Scientist: A histidine stands out at this site, in a loop right beside a cysteine. It belongs to our target, a Rieske domain-containing protein from a Gammaproteobacteria bacterium.

The target sequence is: MKRREIIAALGAFTIGIKPVRGAKPDRIKPQVGDVLVHAFGEKAGVVIQSDDIETDRVFAFPMSPEGVVRRGSLHNQVTLLRLDESLMSVKTKRHAAGPILAVSAACTHTGCEVSGWEPETNELVCPCHGSRFDVLDASRVLLGPAAKPLALLPIANIEGSFQVTGKFSRRVGPEPAF

The starting minibinder, 65 residues long, is: QYPYYDEVDDQFNYFLYDLKYQKEQADFYFESYLSQLEMYYERGFISKEDYIEFYNLFKEAYENR

The two are predicted to dock like this:
């Protein structure tokens, strides 16, 4: 049986020791120096350039300097958005590479992929329950059952590619359910 | 353990909560979670066995709501 119950049961028998999740290279959290690559489709794994990001959102994963795309967890997936820098909050600017912001794709309500994007209002929309996030203001909740902002991945533009410069701004995804 | 299994298991537990407390939205949430599950399978984030298991779990919970 390949279920969380088996892992949890083993953890219960090993007092105070949890299995190390993300030990596999593709499940390791984003690291400083990773470069953002296209997540899906024919360009999957290709390094994202600034011109790839226009009105529509671009889905991405971080890739290690060794070439390992960290696609083994939804918690490593980010959405790249082109925004008006002059409208960004201070916290949003601090995480952005100029007009380009990387926002976690994992909804803080129940962990669904936040795939909806409304560029006219600068809102990310989770399809599962309709939560809405204001990307200009650190992706804070505008509407939802979501109660926490989406995590921001700090990036910088290095010679036309986007490199990770720090940890996510907060826990990715929902609080532990149980 | 395959990628995204724990995430989908958590989503199923949240769906059970939704069915209990958000009954008017049950059809919408059911379709939304199934769409997510199918996407995870198509992208190779869960196995075919796990996809079938969760599909049946979501469906049975929805039908017995």
């Amino acid at each position: 049986m390949k279920r969380r119950e088996i892992i949890a049961a083993l953890g219960a028998f090993t007092i105070g020791i949890k299995p190390v999740r993300g030990a596999k290279p593709d499940r390791i959290k984003p690291q400083v120096g990773d470069v953002l690559v296209h997540a899906f489709g024919e360009k999957a794994g290709v390094v994202i350039q600034s011109d790839d990001i226009e009105t529509d959102r671009v889905f991405a994963f971080p890739m290690s300097p060794e070439g390992v795309v960290r696609r083994g967890s939804l918690h490593n997936q980010v959405t790249l958005l082109r925004l008006d820098e002059s409208l960004m909050s201070v916290k949003t600017k601090r995480h952005a590479a100029g007009p380009i912001l990387a926002v976690s794709a994992a909804c803080t309500h129940t962990g669904c992929e936040v795939s909806g994007w409304e560029p006219e209002t600068n809102e990310l929309v989770c399809p599962c329950h309709g939560s809405r996030f204001d990307v200009l203001d650190a992706s804070r909740v505008l509407l939802g059952p979501a109660a926490k902002p989406l995590a921001l991945l700090p990036i910088a533009n290095i010679e036309g590619s986007f490199q990770v410069t720090g940890k996510f701004s907060r826990r990715v995804g929902p609080e532990p359910a149980f | 353990q395959y990628p995204y299994y724990d995430e989908v298991d958590d989503q199923f537990n949240y769906f059970l909560y939704d069915l209990k407390y958000q009954k008017e939205q049950a059809d919408f949430y059911f379709e939304s979670y199934l769409s997510q599950l199918e996407m995870y399978y198509e992208r190779g984030f869960i196995s075919k066995e796990d996809y079938i298991e969760f599909y049946n779990l979501f469906k049975e919970a929805y039908e017995n709501r």

How do they meet?

Colleague: Every structure and verdict on binding here comes from computation, not experiment. That histidine, target H129, touches binder D18, Y29 and Y33. The binder's first two helices lie against the target loops bearing C112 and C128, while its opening loop rests on target G72, S73 and L74.

Scientist: The first mutant changes the binder from D to M at position 6 and Y to M at position 40. What happens?

Colleague: The modelled interface deteriorates. Binder D6, in helix 1, forms a salt bridge with target R21 that methionine cannot make, while Y40, in helix 2, grazes target L74 and G111 through E113. The mutant cannot be placed reliably, and neither mutation can be blamed alone.

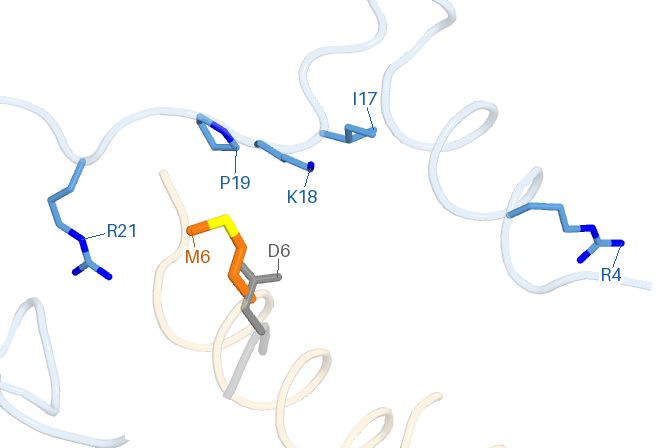
D to M at position 6 is shown near target R4 and R21, with the old side chain gray, the new one orange and target residues blue. Throughout, dashed lines are the polar contacts of just the one model drawn; a bond that most other predictions lack is treated as absent in the text.

Scientist: What about P to E at position 3 with Y to E at position 14?

Colleague: That pair is computed to be strongly unfavorable. Binder P3, in the opening loop, rests on target G72. Y14, in helix 1, lies against target T110, P174 and A177 and hydrogen-bonds to the backbone of E175. Negative charge may suit either spot poorly, but no dependable arrangement emerges to show which.

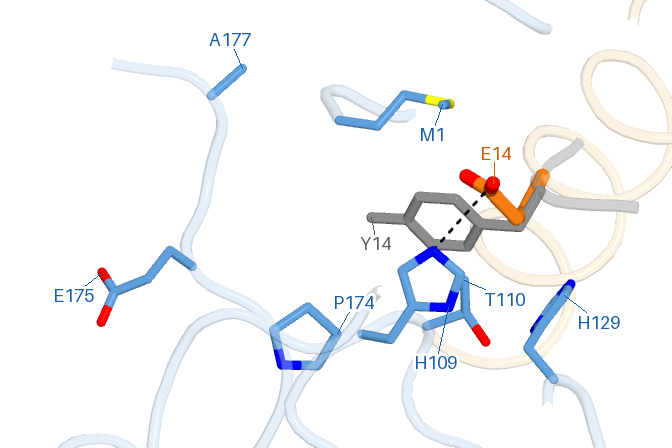
Y to E at position 14 appears with target T110, P174, E175 and A177.

Scientist: And Y to F at position 4?

Colleague: The modelled interface improves, making this the best design so far. The ring, in the opening loop, keeps target S73 and L74 and adds F61. Shedding the hydroxyl plausibly suits those nonpolar leucine and phenylalanine neighbors. The gain comes even though binder Y5 loses target R4 and binder Y14 loses target A177.

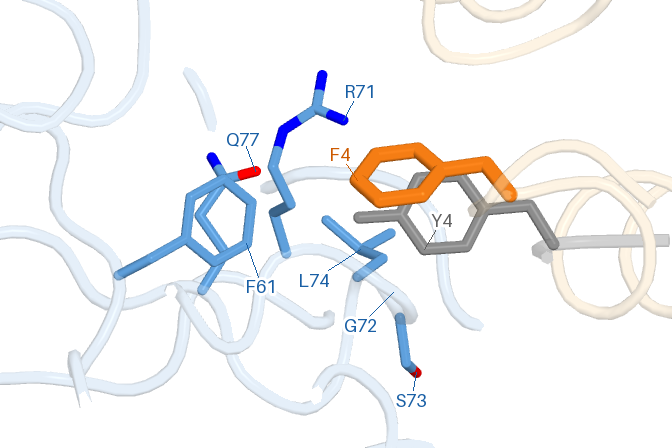
Y to F at position 4 is drawn beside target F61, S73 and L74.

Scientist: Keeping F4, how about F to D at position 28 with Y to M at position 40?

Colleague: The modelled interface deteriorates sharply, leaving the binder's placement uncertain. Both original helix 2 rings make only glancing contact, F28 with target P127 and C128, and Y40 with target L74, C112 and E113. Such light contacts do not explain so large a loss.

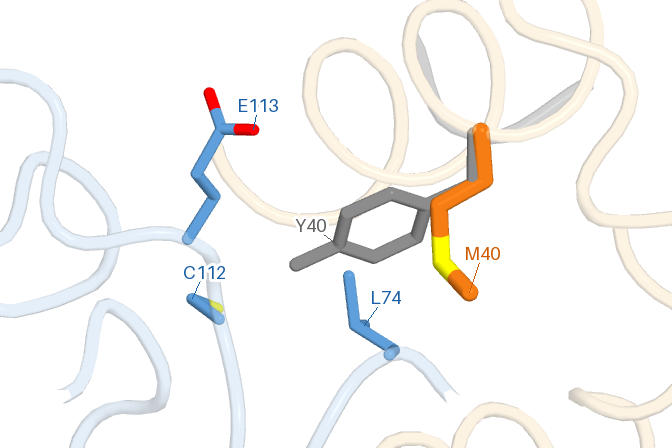
Y to M at position 40 is shown with target L74, C112 and E113.

Scientist: What does R to Q at position 43 do?

Colleague: It is computed to be highly unfavorable. Binder R43, in helix 2, leans on target F40 and forms a salt bridge with target E113. Glutamine is shorter and neutral, so losing the charge pair may be why no trustworthy placement is found.

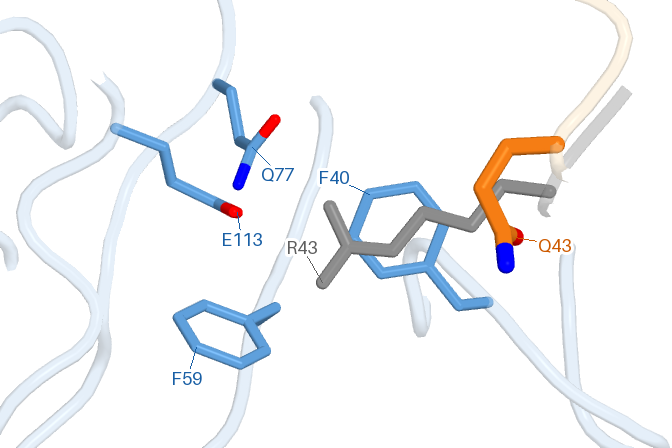
R to Q at position 43 appears among target F40, F59, Q77 and E113.

Scientist: And F to M at position 28, by itself?

Colleague: The modelled interface deteriorates greatly, with no settled docking arrangement. Since binder F28 only skims target P127 and C128, its contacts offer little explanation. Perhaps the ring supports the binder's own shape in a way that flexible methionine cannot.

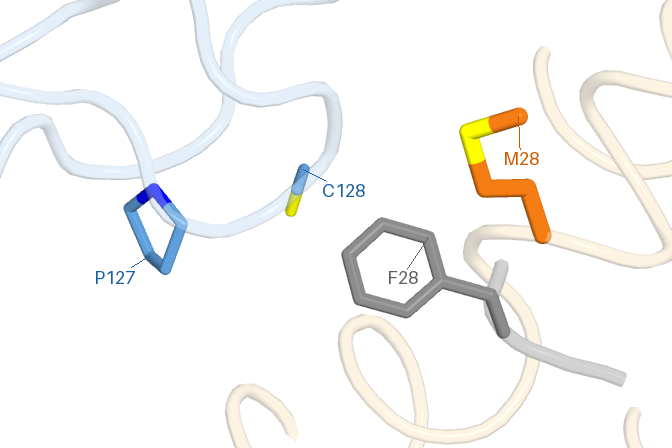
F to M at position 28 is drawn with target P127 and C128.

Scientist: How does F to M at position 45 fare?

Colleague: This mutation is computed to be favorable, and joins F4 in the best design so far. From the loop after helix 2, both side chains touch target F40, F61 and R71. Methionine may mold to that partly aromatic surface better than a rigid ring, though the unchanged partners leave the reason open.

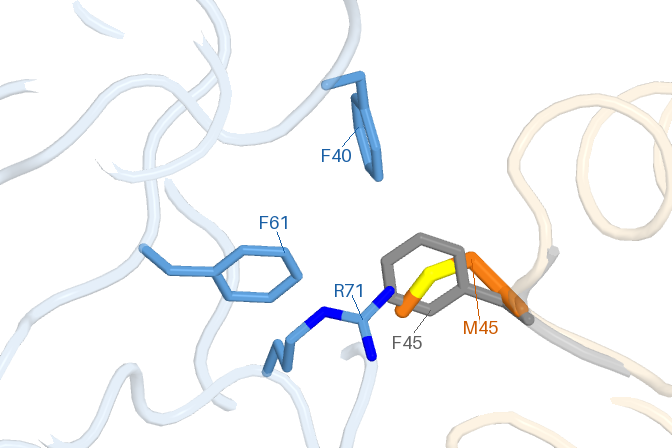
F to M at position 45 is shown against target F40, F61 and R71.

Scientist: What follows from R to F at position 43?

Colleague: The modelled interface deteriorates severely, and the binder has no reliable position. Phenylalanine could in principle lie against target F40 as arginine does, but it cannot replace the salt bridge to target E113.

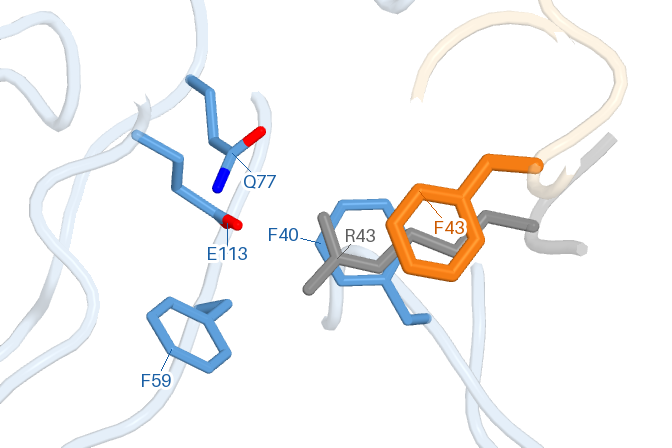
R to F at position 43 appears near target F40 and E113.

Scientist: And F to W at position 12, in helix 1?

Colleague: It is computed to be very unfavorable. Binder F12 has no persistent target contact at this stage, and the mutant's placement is uncertain, so contacts give no answer. The larger ring might crowd its surroundings.

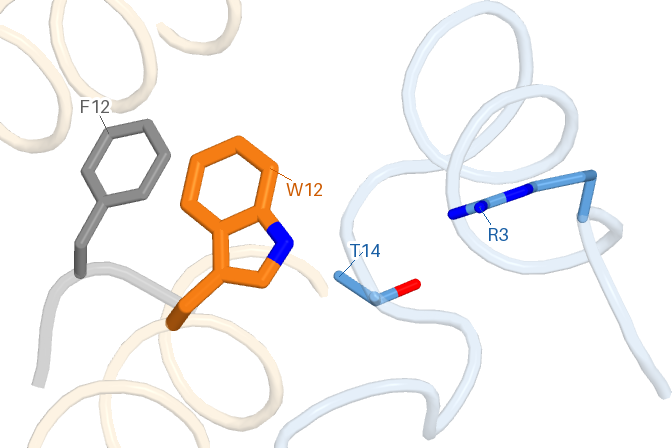
F to W at position 12 is drawn with target R3 and T14.

Scientist: What about Y to E at position 29, in helix 2?

Colleague: The modelled interface deteriorates markedly. Glutamate still touches target H129, but the binder shifts. Its P3 loses target G72 and its F4 loses target F61 and S73, while its F15 gains target C112 and its Y40 and M45 gain target L74. Tyrosine against the histidine may help set the whole binder's orientation.

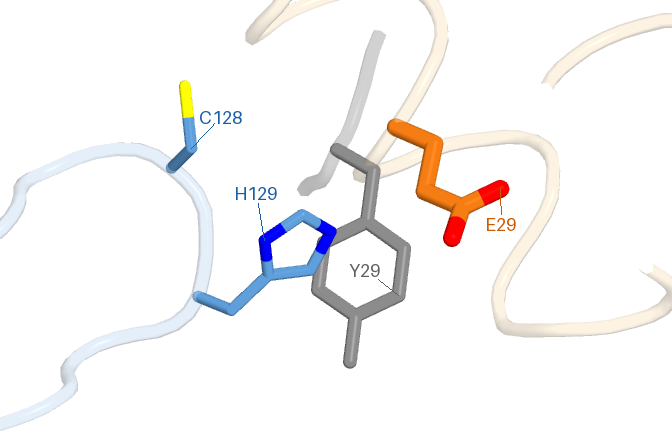
Y to E at position 29 is shown beside target C128 and H129.

Scientist: Suppose we pair Y to H at position 14 with Y to F at position 40?

Colleague: Together they are computed to be unfavorable. Binder position 14 keeps target T110 and trades P174 for F178. The ring at binder position 40 touches target E113 but, without its hydroxyl, loses the backbone hydrogen bond it makes there in the best design so far. Binder E7 also loses packing with target S73, as does binder Q36 with target C128. The missing hydrogen bond is a plausible cause, but it is not isolated.

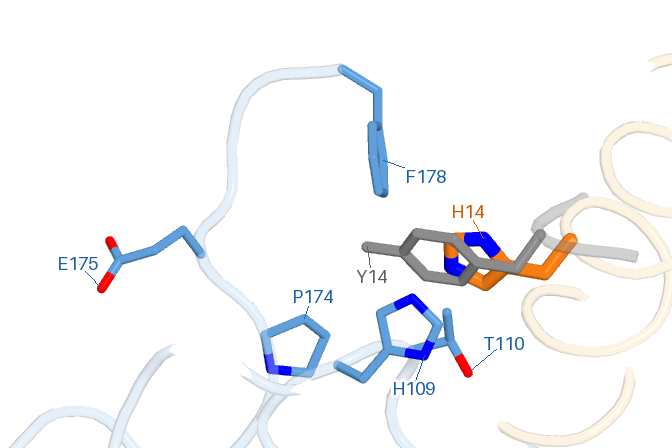
Y to H at position 14 appears with target T110, P174 and F178.

Scientist: How about F to R at position 4?

Colleague: The modelled interface deteriorates. Phenylalanine nestles against target F61, S73 and L74, whereas arginine only brushes target R27, suggesting that the largely nonpolar patch suits a charge poorly. Binder Y5 picks up target R71 through S73, but binder Q11 loses target C112, M45 loses target F61, and Y40 loses its hydrogen bond to target E113.

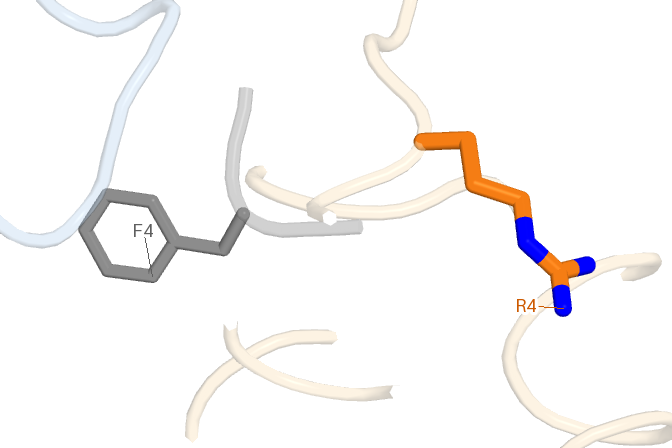
F to R at position 4 is shown with the old binder laid onto the new pose and no target residue close enough to draw.

Scientist: And R to M at position 43?

Colleague: That is computed to be strongly unfavorable, with no convincing placement. Methionine resembles the nonpolar stem of arginine and might suit target F40, but it offers target E113 no positive charge.

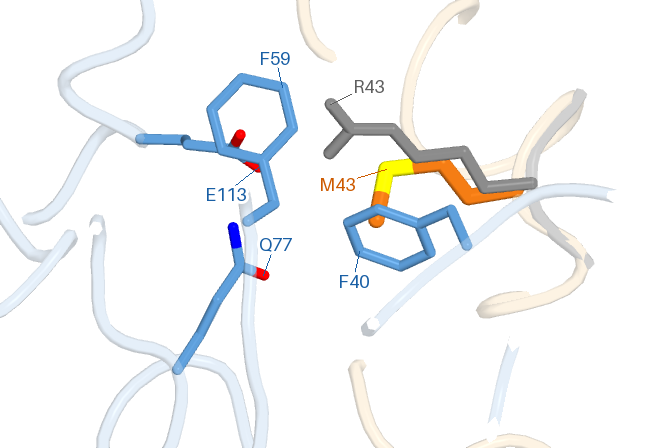
R to M at position 43 is drawn near target F40 and E113, with the mutant laid onto the earlier design's pose.

Scientist: What of F to L at position 4 with L to Y at position 57?

Colleague: The modelled interface deteriorates, and the binder shifts. Its L4 leaves target F61, S73 and L74, instead hydrogen-bonding through its backbone to target R21. Binder Y5 again takes up target R71 through S73, while P3 loses target G72, Q11 loses target C112, and Y40 loses its hydrogen bond. Position 57, in helix 3, makes no lasting target contact either way. Leucine may fill the patch less well than a ring, though an effect of Y57 cannot be excluded.

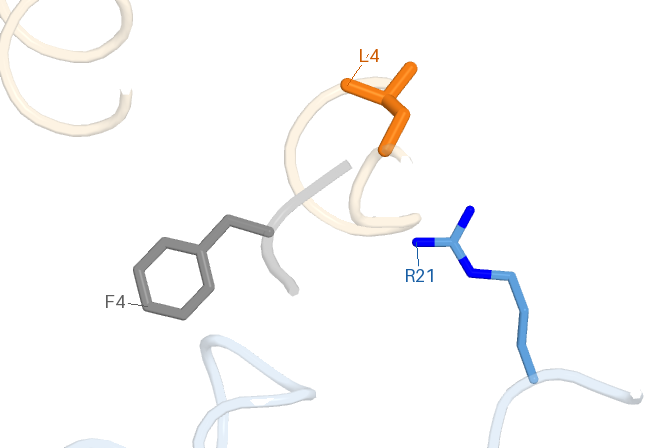
F to L at position 4 appears with target R21, the old binder laid onto the new pose.

Scientist: And Y to W at position 29 with M to I at position 39?

Colleague: This helix 2 pair is computed to be highly unfavorable. Tryptophan retains contact with target H129, while isoleucine scarcely reaches target E113, where methionine rests. Either the bulkier ring or the shorter, branched side chain could be responsible.

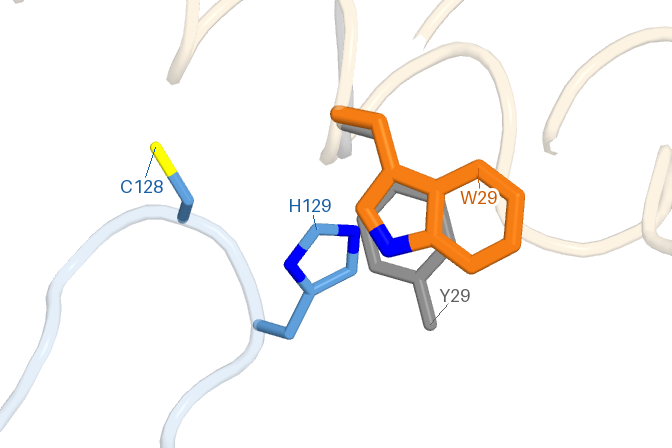
Y to W at position 29 is shown next to target C128 and H129.

Scientist: What happens with E to D at position 7 and Y to A at position 14?

Colleague: The modelled interface improves greatly, and both helix 1 mutations enter the best design so far. Like E7, binder D7 touches target S73 and L74, hydrogen-bonding to the serine and the leucine's backbone. A14 keeps target T110 but gives up P174. Elsewhere, binder Y5 gains target K2, N13 hydrogen-bonds to target R3, and E49 meets target R4. Smaller side chains may let the binder engage that basic stretch, but neither mutation can take the credit alone.

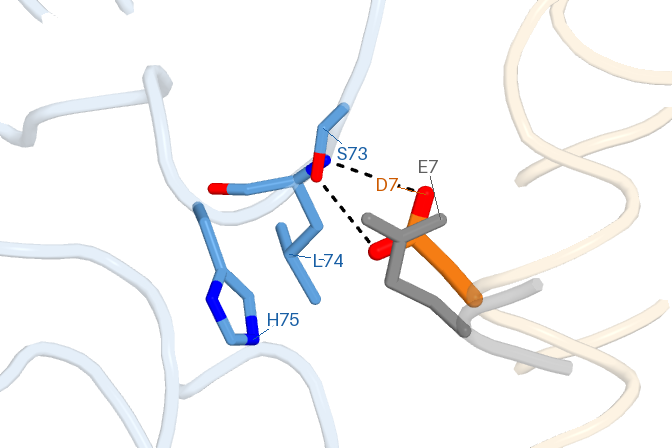
E to D at position 7 is drawn with target S73, L74 and H75.

Scientist: From that design, what does R to I at position 43 give?

Colleague: The modelled interface deteriorates steeply, and the docking becomes uncertain. Binder R43 still touches target F40 and pairs with target E113 before the mutation. Short, branched isoleucine lacks both its reach and its charge, which probably explains the loss.

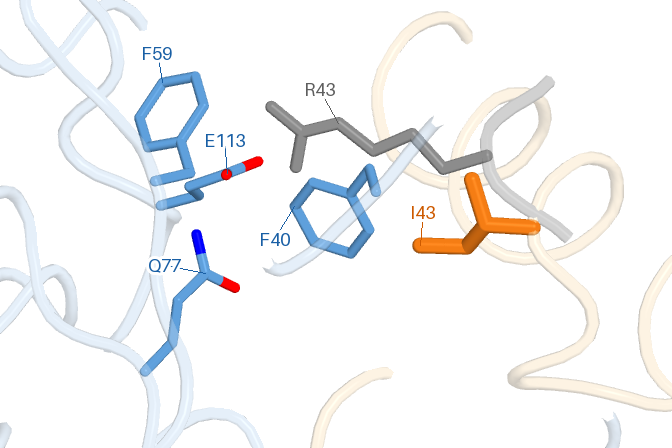
R to I at position 43 appears alongside target F40, F59, Q77 and E113.

Scientist: And S to A at position 32?

Colleague: The modelled interface is essentially unchanged, so S32 stays. Alanine keeps contact with target C128 but loses the hydrogen bond to the backbone of target P127. That bond may contribute little, or alanine's helical preference may compensate within helix 2.

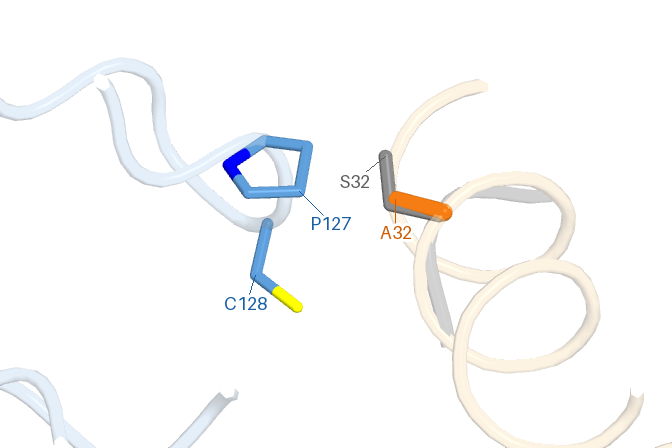
S to A at position 32 is shown with target P127 and C128.

Scientist: Which design is best overall?

Colleague: The one with Y to F at position 4, E to D at position 7, Y to A at position 14 and F to M at position 45. Its modelled interface improves greatly over the start and is predicted with confidence.

Its sequence is: QYPFYDDVDDQFNAFLYDLKYQKEQADFYFESYLSQLEMYYERGMISKEDYIEFYNLFKEAYENR

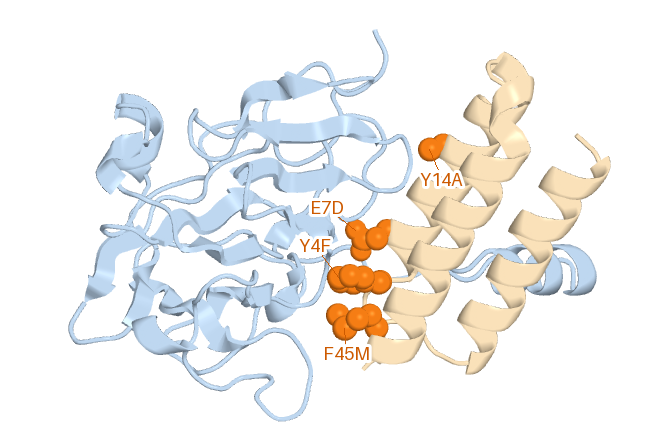
The whole final complex is shown with the target pale blue, the binder pale orange and side chains that differ from the start as orange spheres.

Scientist: So what does this target want from a binder?

Colleague: The predictions favor arginine at binder position 43, spanning target F40 and E113. They favor phenylalanine at 4 against target F61 and L74, methionine at 45 against target F40 and F61, and aspartate at 7 together with alanine at 14.

In the final model, binder D18, Y29 and Y33 surround target H129, and binder Q11, Q36 and Y40 hydrogen-bond to the target backbone at G111 or E113. Acidic binder D9, E49, D50 and E53 pair with the target's basic stretch from K2 to R4, though no mutant tests those salt bridges.

Above all, the predictions favor keeping the charge at 43, since glutamine, phenylalanine, methionine and isoleucine are all strongly unfavorable there. They also argue against arginine at 4, glutamate at 29, tryptophan at 12 and methionine at 28. Those last two suggest that a residue with little target contact is not necessarily free to change.